The target was a molybdopterin-binding domain-containing oxidoreductase protein from Eubacterium. Its binding site combined exposed strands with neighboring loops rich in polar and charged residues.

Target sequence: MKIKTEDVSGAGLTTVCASFKKSRQAPENRKYTGVSFKRLAEYTGHSLSQESICVFKASDGFSIALTGEEAMDTEQCFIAVSEAGEALTLEAGKPYCMMLMLRDATSQRWCRYLDEVDIRE

Starting minibinder, 83 residues: GFEEAKERFLQAQLEMNPSKPTYLRIVRQALAAVREMLAIVDSGEAKAAARAGGAEGVRNLKSLHEHLEDQEEYFEVAEEENQ

Predicted starting complex, target first:
């Protein structure tokens, strides 16, 4: 499943506040605009089960593997297209998405530069 | 070689879940693979940079290395606090 900012925007944007916290740094609250992963999957015609394995892959190869249960939790797994009012863009100005885990105590499971989700049954 | 290290990284990628007790071990496995790929690129071995995906691929590999080091550092602190 390719993750495109056009699809996130088409699925119906909402804004959330989340606490960005890197290791050994003070938390920083920021606003993020995007959509839950569950809604994005529905909008793009992808099916999930609670037992699925969803691998959220960044363009650099970093990844986070979630169960379908966590990935479908609309209060947890969120796909953002903007941060602090600014569109998420690479140095070349190309837009990208980021996956947030909204209820995690840290941002260690967040996936910046999100490019693709590999859904395995 | 480069391709063998890449395969080891891809296998680790399937298990990159910080909620699992094995996560630090998986991060370390992924780090070892990425470091081997970078070492091969840095050695100047012919075609190594092209196998990494050219200049962009090498930049991505370095970015990935930094990501994994951040993960290792964070979860090592948690391990130290349990001593």
């Amino acid at each position: 499943m390719k993750i495109k900012t056009e699809d996130v925007s088409g699925a119906g944007l909402t804004t959330v506040c989340a606490s960005f916290k890197k290791s050994r740094q003070a938390p920083e609250n920021r606003k993020y605009t995007g959509v839950s992963f569950k809604r994005l999957a529905e909008y793009t015609g992808h099916s999930l089960s609670q037992e699925s394995i969803c691998v959220f892959k960044a363009s650099d190869g970093f990844s986070i593997a979630l169960t379908g249960e966590e990935a479908m939790d609309t209060e947890q797994c969120f796909i953002a297209v903007s941060e602090a009012g600014e569109a998420l863009t690479l140095e070349a100005g190309k837009p990208y998405c980021m996956m947030l885990m909204l209820r995690d105590a840290t941002s260690q499971r967040w996936c910046r530069y999100l490019d693709e989700v590999d859904i395995r049954e | 070689g480069f391709e063998e290290a890449k395969e080891r990284f891809l296998q680790a990628q399937l298990e990159m879940n910080p909620s699992k007790p094995t996560y630090l071990r998986i991060v370390r496995q992924a780090l070892a693979a990425v470091r081997e790929m970078l070492a091969i690129v840095d050695s100047g071995e012919a075609k190594a940079a092209a196998r990494a995906g050219g200049a962009e691929g090498v930049r991505n590999l370095k970015s990935l290395h930094e990501h994994l080091e951040d993960q290792e550092e964070y979860f090592e602190v948690a391990e130290e606090e349990n001593q």

Every structure and effect described here was computed, and none was confirmed by experiment.

Initially, the binder's helix 1 and the following loop lay against the target's strands, while helix 4 covered target Asp60 and Phe62 and reached toward Gln108 and Arg24.

## Round 1: N17R/H67Q

With N17R/H67Q, predicted binding went down. In the starting binder, loop residue Asn17 hydrogen-bonded to the backbone of target Ala65, while His67 on helix 4 bonded to target Asp60 and rested on Phe62. The variant could not be placed reliably, and either mutation might have been responsible.

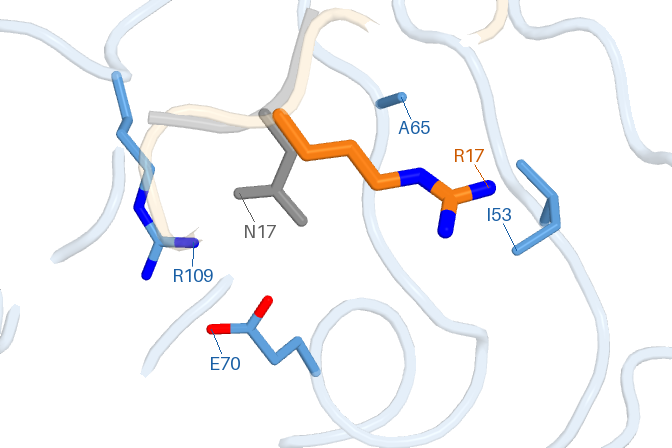
N17R overlaid on the earlier pose near target Ala65 and Arg109, with the old side chain gray, the new one orange and target residues blue. Here and below, any dashes link polar atoms that lie close in one sampled model; the description keeps to bonds found in a majority of the models.

## Round 2: H67R/F75V

For H67R/F75V, the computed binding verdict was favorable, and this variant became the current lead. Arg67 kept the contact with target Phe62, formed a salt bridge with Asp60 and hydrogen-bonded to the backbone of Arg112. Further along helix 4, position 75 only grazed target Gln108 before and after, and binder Glu73 lost its salt bridge to target Arg24. A long, positive side chain beside an aspartate plausibly explained the gain, though it was not tested alone.

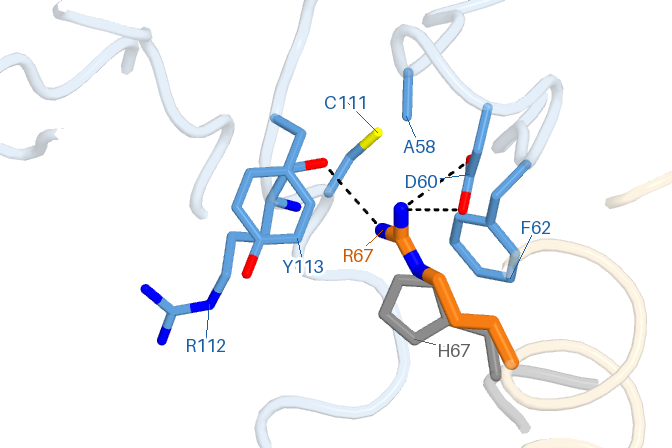
H67R among target Asp60, Phe62 and Arg112.

## Round 3: Q13L/N17D

In modelled binding, the Q13L/N17D variant was severely impaired. Gln13 on helix 1 and Asn17 in the loop had hydrogen-bonded to the target backbone at Gly61 and Ala65, respectively. No dependable complex emerged, perhaps because neither leucine nor charged aspartate can donate a side-chain hydrogen bond.

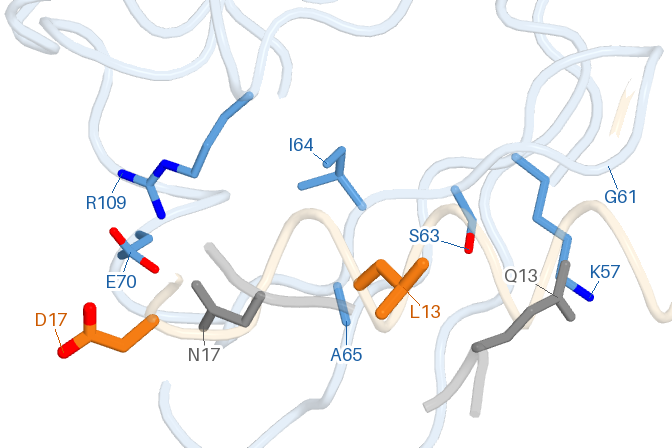
Q13L/N17D overlaid on the earlier pose near target Gly61, Ser63 and Ala65.

## Round 4: M16I

M16I was tried, and predicted binding held steady. Met16 in the binder's loop had shared a backbone hydrogen bond with target Ala65. Isoleucine instead leaned on Ala65 and made a backbone hydrogen bond to target Arg120, as did binder Gln13 and Leu14. This rearrangement brought no clear advantage, so Met16 stayed.

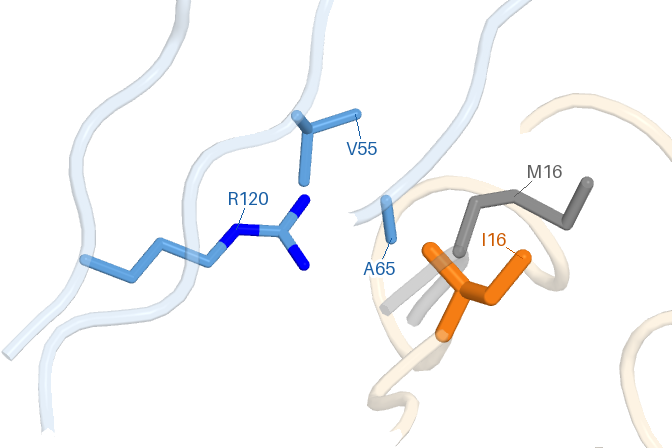
M16I near target Val55, Ala65 and Arg120, with the old binder overlaid on the new pose.

## Round 5: N17G

The complex bearing N17G was predicted to be much looser than with the current lead. Glycine removed the side chain that bonded to the backbone of target Ala65, and the binder's placement became uncertain. Extra loop flexibility may have contributed, but loss of the asparagine amide was the feature shared with the arginine and aspartate variants.

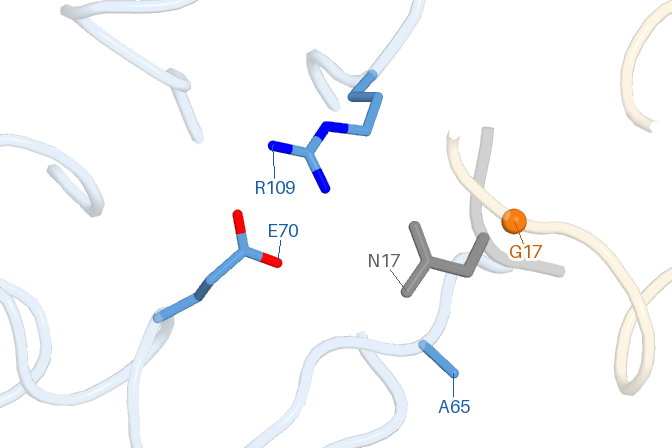
N17G beside target Ala65, Glu70 and Arg109.

## Round 6: A39E

Judged against the current lead, the A39E variant's predicted hold was firmer, and the mutation was kept. Neither alanine nor glutamate at this helix 2 position made a lasting target contact. Elsewhere, binder Glu73 regained its salt bridge to target Arg24 and touched Ser23, while binder Tyr74 met target Lys22. The effect was presumably indirect, by a route the contacts did not reveal.

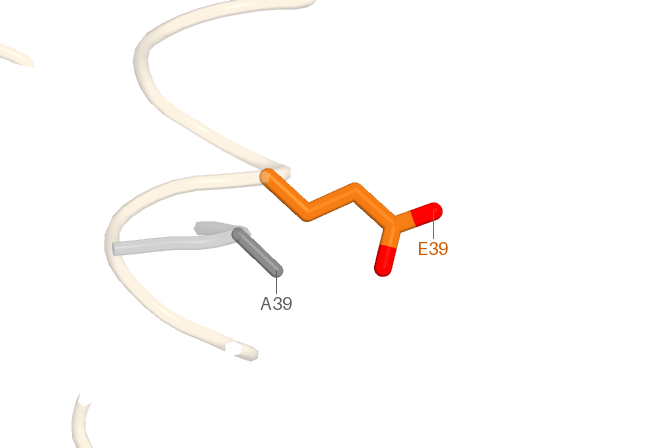
A39E, with the old binder overlaid on the new pose and no target residue close enough to draw.

## Round 7: S19A/Y23F

With S19A/Y23F, computed binding went down sharply, leaving no trustworthy pose. Ser19 in the binder's loop had no persistent target contact in the current lead, and Tyr23 on helix 2 only brushed target Gln108. Each mutation removed a hydroxyl group, but the interface contacts did not explain the loss.

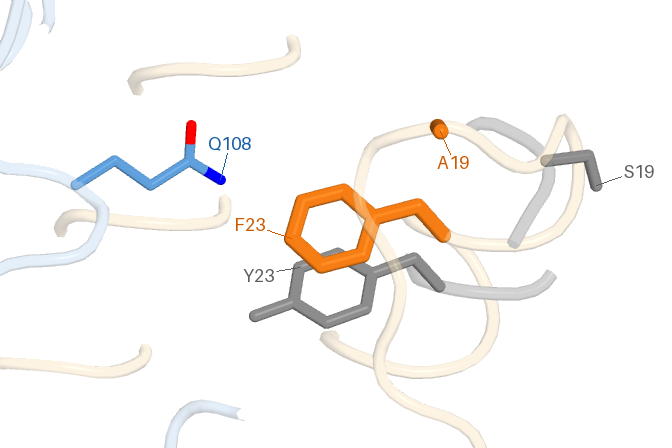
S19A/Y23F overlaid on the earlier pose, with target Gln108.

## Round 8: Y23D/E80D

For Y23D/E80D, the predicted verdict was strongly unfavorable, with no reliable bound arrangement. Glu80 on helix 4 had formed a salt bridge with target Arg24, which the shorter aspartate might not reach. Alternatively, replacing the large ring of binder Tyr23, which scarcely met the target, may have disturbed the binder's own packing.

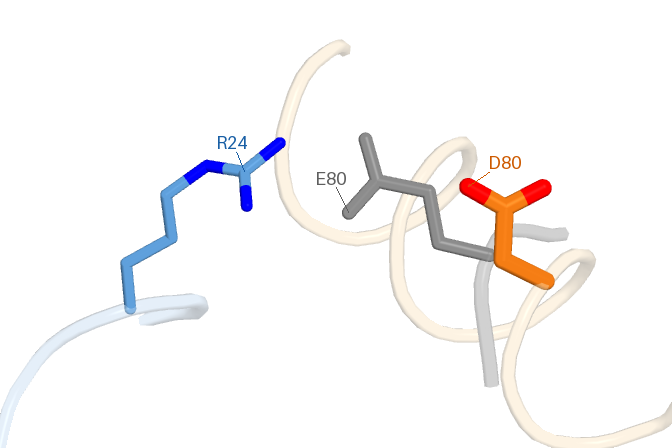
E80D overlaid on the earlier pose beside target Arg24.

## Round 9: R67H/V75F

In expected binding, the R67H/V75F variant was greatly impaired and could not be positioned with confidence. Restoring both starting residues on helix 4 removed the arginine that paired with target Asp60 and contacted Phe62 and Arg112. Since Val75 hardly reached target Gln108, position 67 was the likelier cause, although the two again changed together.

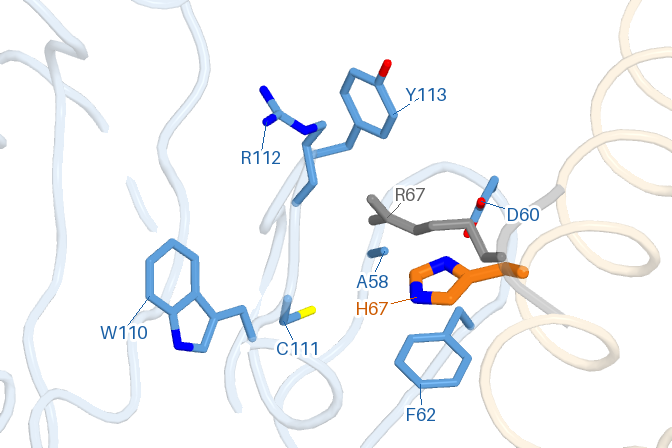
R67H among target Asp60, Phe62 and Arg112.

## Round 10: N60K/Y74Q

N60K/Y74Q was tried, and modelled binding dropped steeply. On helix 4, Asn60 had bonded to the backbone of target Ser59 and touched Asp60. Binder Tyr74 had nestled against two target loops, Lys21 to Ser23 and Thr106 to Gln108. Glutamine probably could not replace that broad aromatic surface, but the variant gave no clear pose, and Lys60 may also have hurt.

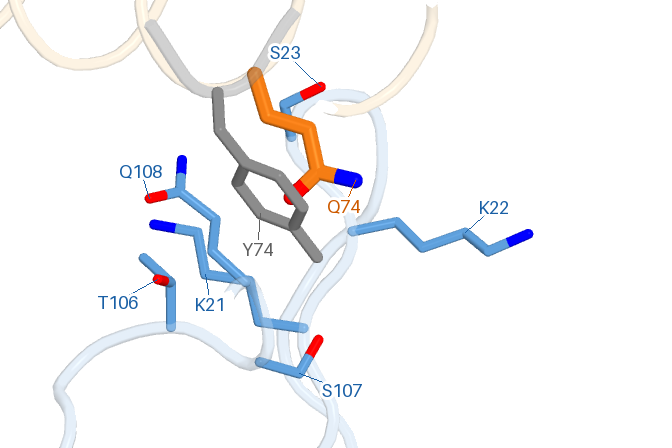
Y74Q near target Lys22, Ser23, Thr106 and Gln108.

## Round 11: H65R/V75Y

The complex bearing H65R/V75Y was predicted to be much tighter, and both helix 4 mutations were carried forward. Tyr75 hydrogen-bonded to target Gln108, which valine had only skimmed, while position 65 made no stable target contact either way.

On helix 1, Lys6 gained hydrogen bonds to target Ser63 and the Gly61 backbone. Binder Gln13 left target Ser63, and binder Tyr74 lost contacts with target Lys22 and Ser23. Tyrosine's reach and hydroxyl offered the most direct explanation, but an indirect contribution from Arg65 remained possible.

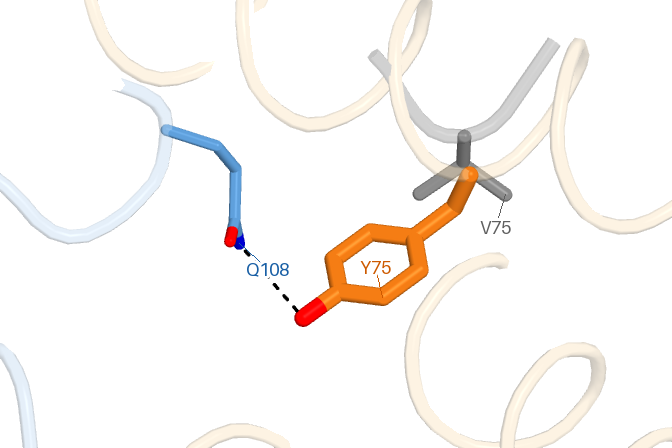
V75Y beside target Gln108.

## Round 12: Q13W

Against the current lead, the Q13W variant's computed hold was looser. By then, Gln13 on helix 1 lay against target Ile64 and bonded to the Ala65 backbone. Tryptophan kept both interactions and also reached target Gln108 and Arg109, but binder Leu14 lost touch with target Thr67. The bulky ring may have shifted the helix, costing more than its new contacts returned.

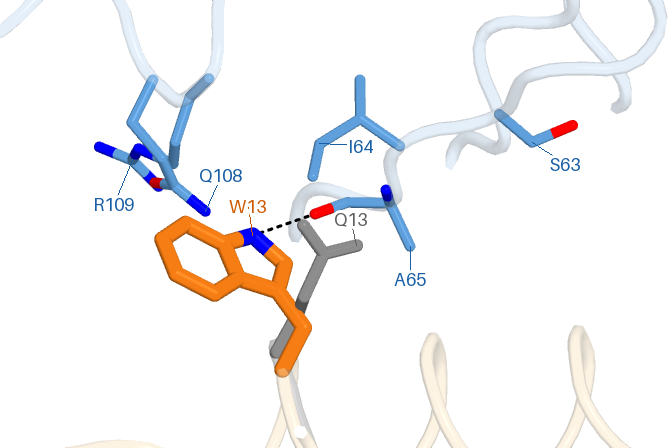
Q13W among target Ile64, Ala65, Gln108 and Arg109.

## Round 13: E73A

With E73A, predicted binding stayed put, and the mutation was not kept. Glu73 on helix 4 had rested against target Ser23, which alanine scarcely reached. That contact apparently contributed little.

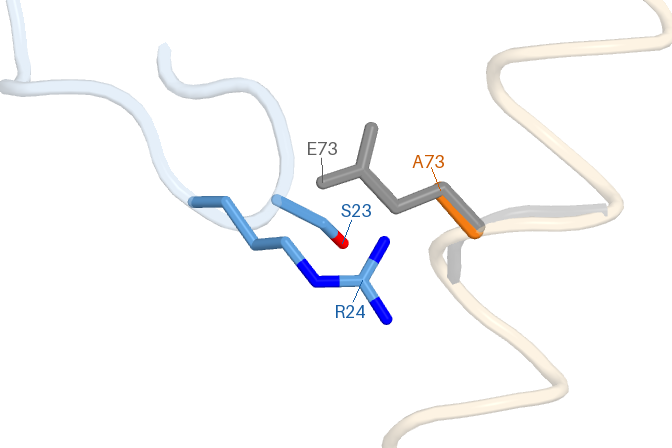
E73A near target Ser23 and Arg24.

## Round 14: L68G/Y75F

For L68G/Y75F, the modelled verdict was heavily unfavorable, and no convincing complex formed. Glycine removed the packing of binder Leu68 against target Phe62 and may have destabilized helix 4. Phenylalanine lacked the hydroxyl available to Tyr75 for bonding with target Gln108. Either loss could have mattered.

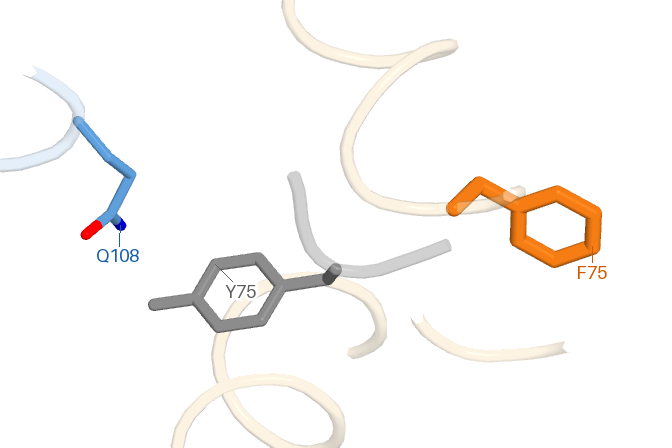
Y75F overlaid on the earlier pose beside target Gln108.

## Round 15: L14V/N60F

In predicted binding, the L14V/N60F variant was badly impaired, and its position was unresolved. Leu14 on helix 1 had fitted against target Ile53, Ala65, Leu66 and Thr67, a largely nonpolar patch that valine may be too short to fill. On helix 4, replacing Asn60 would also put a greasy ring beside the charged target Asp60.

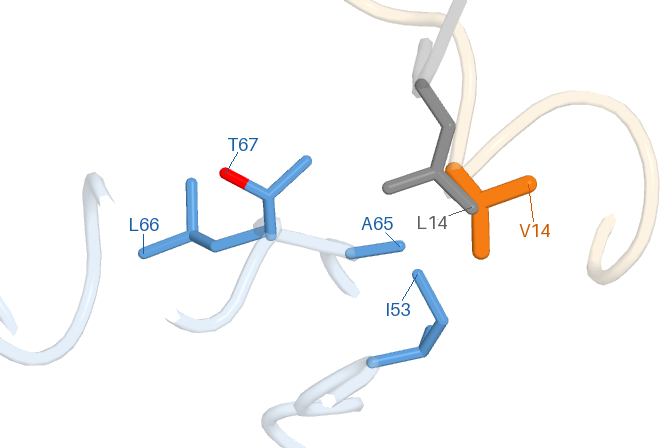
L14V overlaid on the earlier pose among target Ile53, Ala65, Leu66 and Thr67.

## Round 16: E7K

E7K was tried, and computed binding held about level, so Glu7 stayed. The charge reversal on helix 1 removed a salt bridge with target Arg120, lysine found no lasting partner, and binder Leu14 lost contact with target Thr67. The bridge seemed dispensable, as can happen when water competes for charged groups.

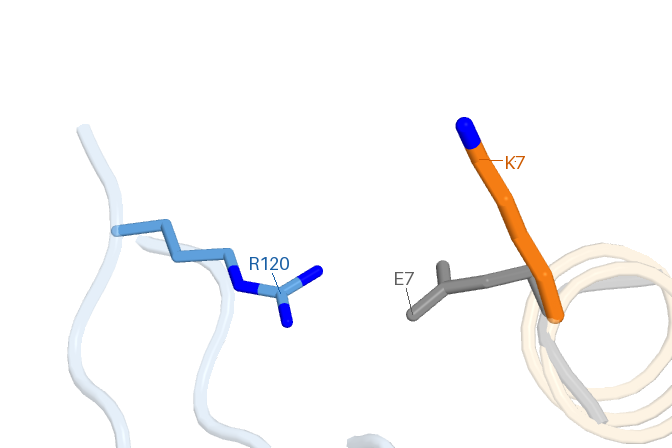
E7K beside target Arg120.

## What the predictions favored

The best design came from round 11. It carried A39E/H65R/H67R/F75Y relative to the start and was predicted to bind far better.

Final sequence: GFEEAKERFLQAQLEMNPSKPTYLRIVRQALAAVREMLEIVDSGEAKAAARAGGAEGVRNLKSLRERLEDQEEYYEVAEEENQ

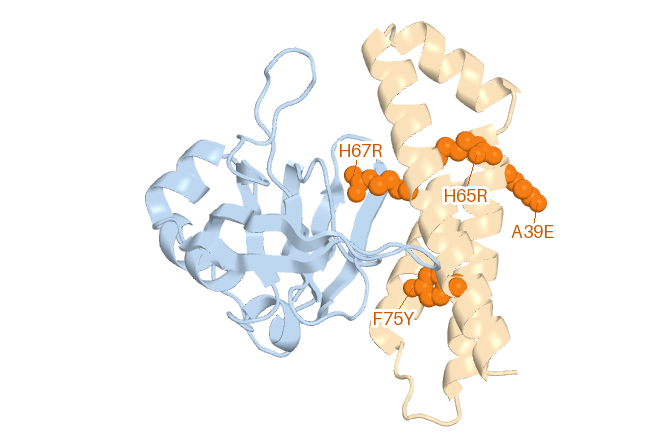
The final complex, with the target pale blue, the binder pale orange and side chains that differ from the start as orange spheres.

The predictions favored two helices combining nonpolar packing with well-placed polar groups. On helix 1, Leu10 and Leu14 covered the target strand around Ala65, Lys6 supplied hydrogen bonds, and glutamine suited position 13 better than tryptophan. On helix 4, Leu64, Arg67, Leu68 and Gln71 surrounded target Phe62, while binder Gln71, Tyr74 and Tyr75 engaged target Gln108. Small polar residues at binder positions 60 and 63 met target Asp60. Away from the interface, Glu39 was preferred to alanine.

The predictions disfavored variants that shrank binder Leu14, Leu68 or Tyr74, enlarged Asn60, or replaced Tyr23, Arg67 or Tyr75, though all that evidence came from paired mutations. Replacing Asn17 was also disfavored in early leads, even though it was absent from the final contacts. Binder Glu7 and Glu73, and earlier Met16, tolerated the substitutions tried.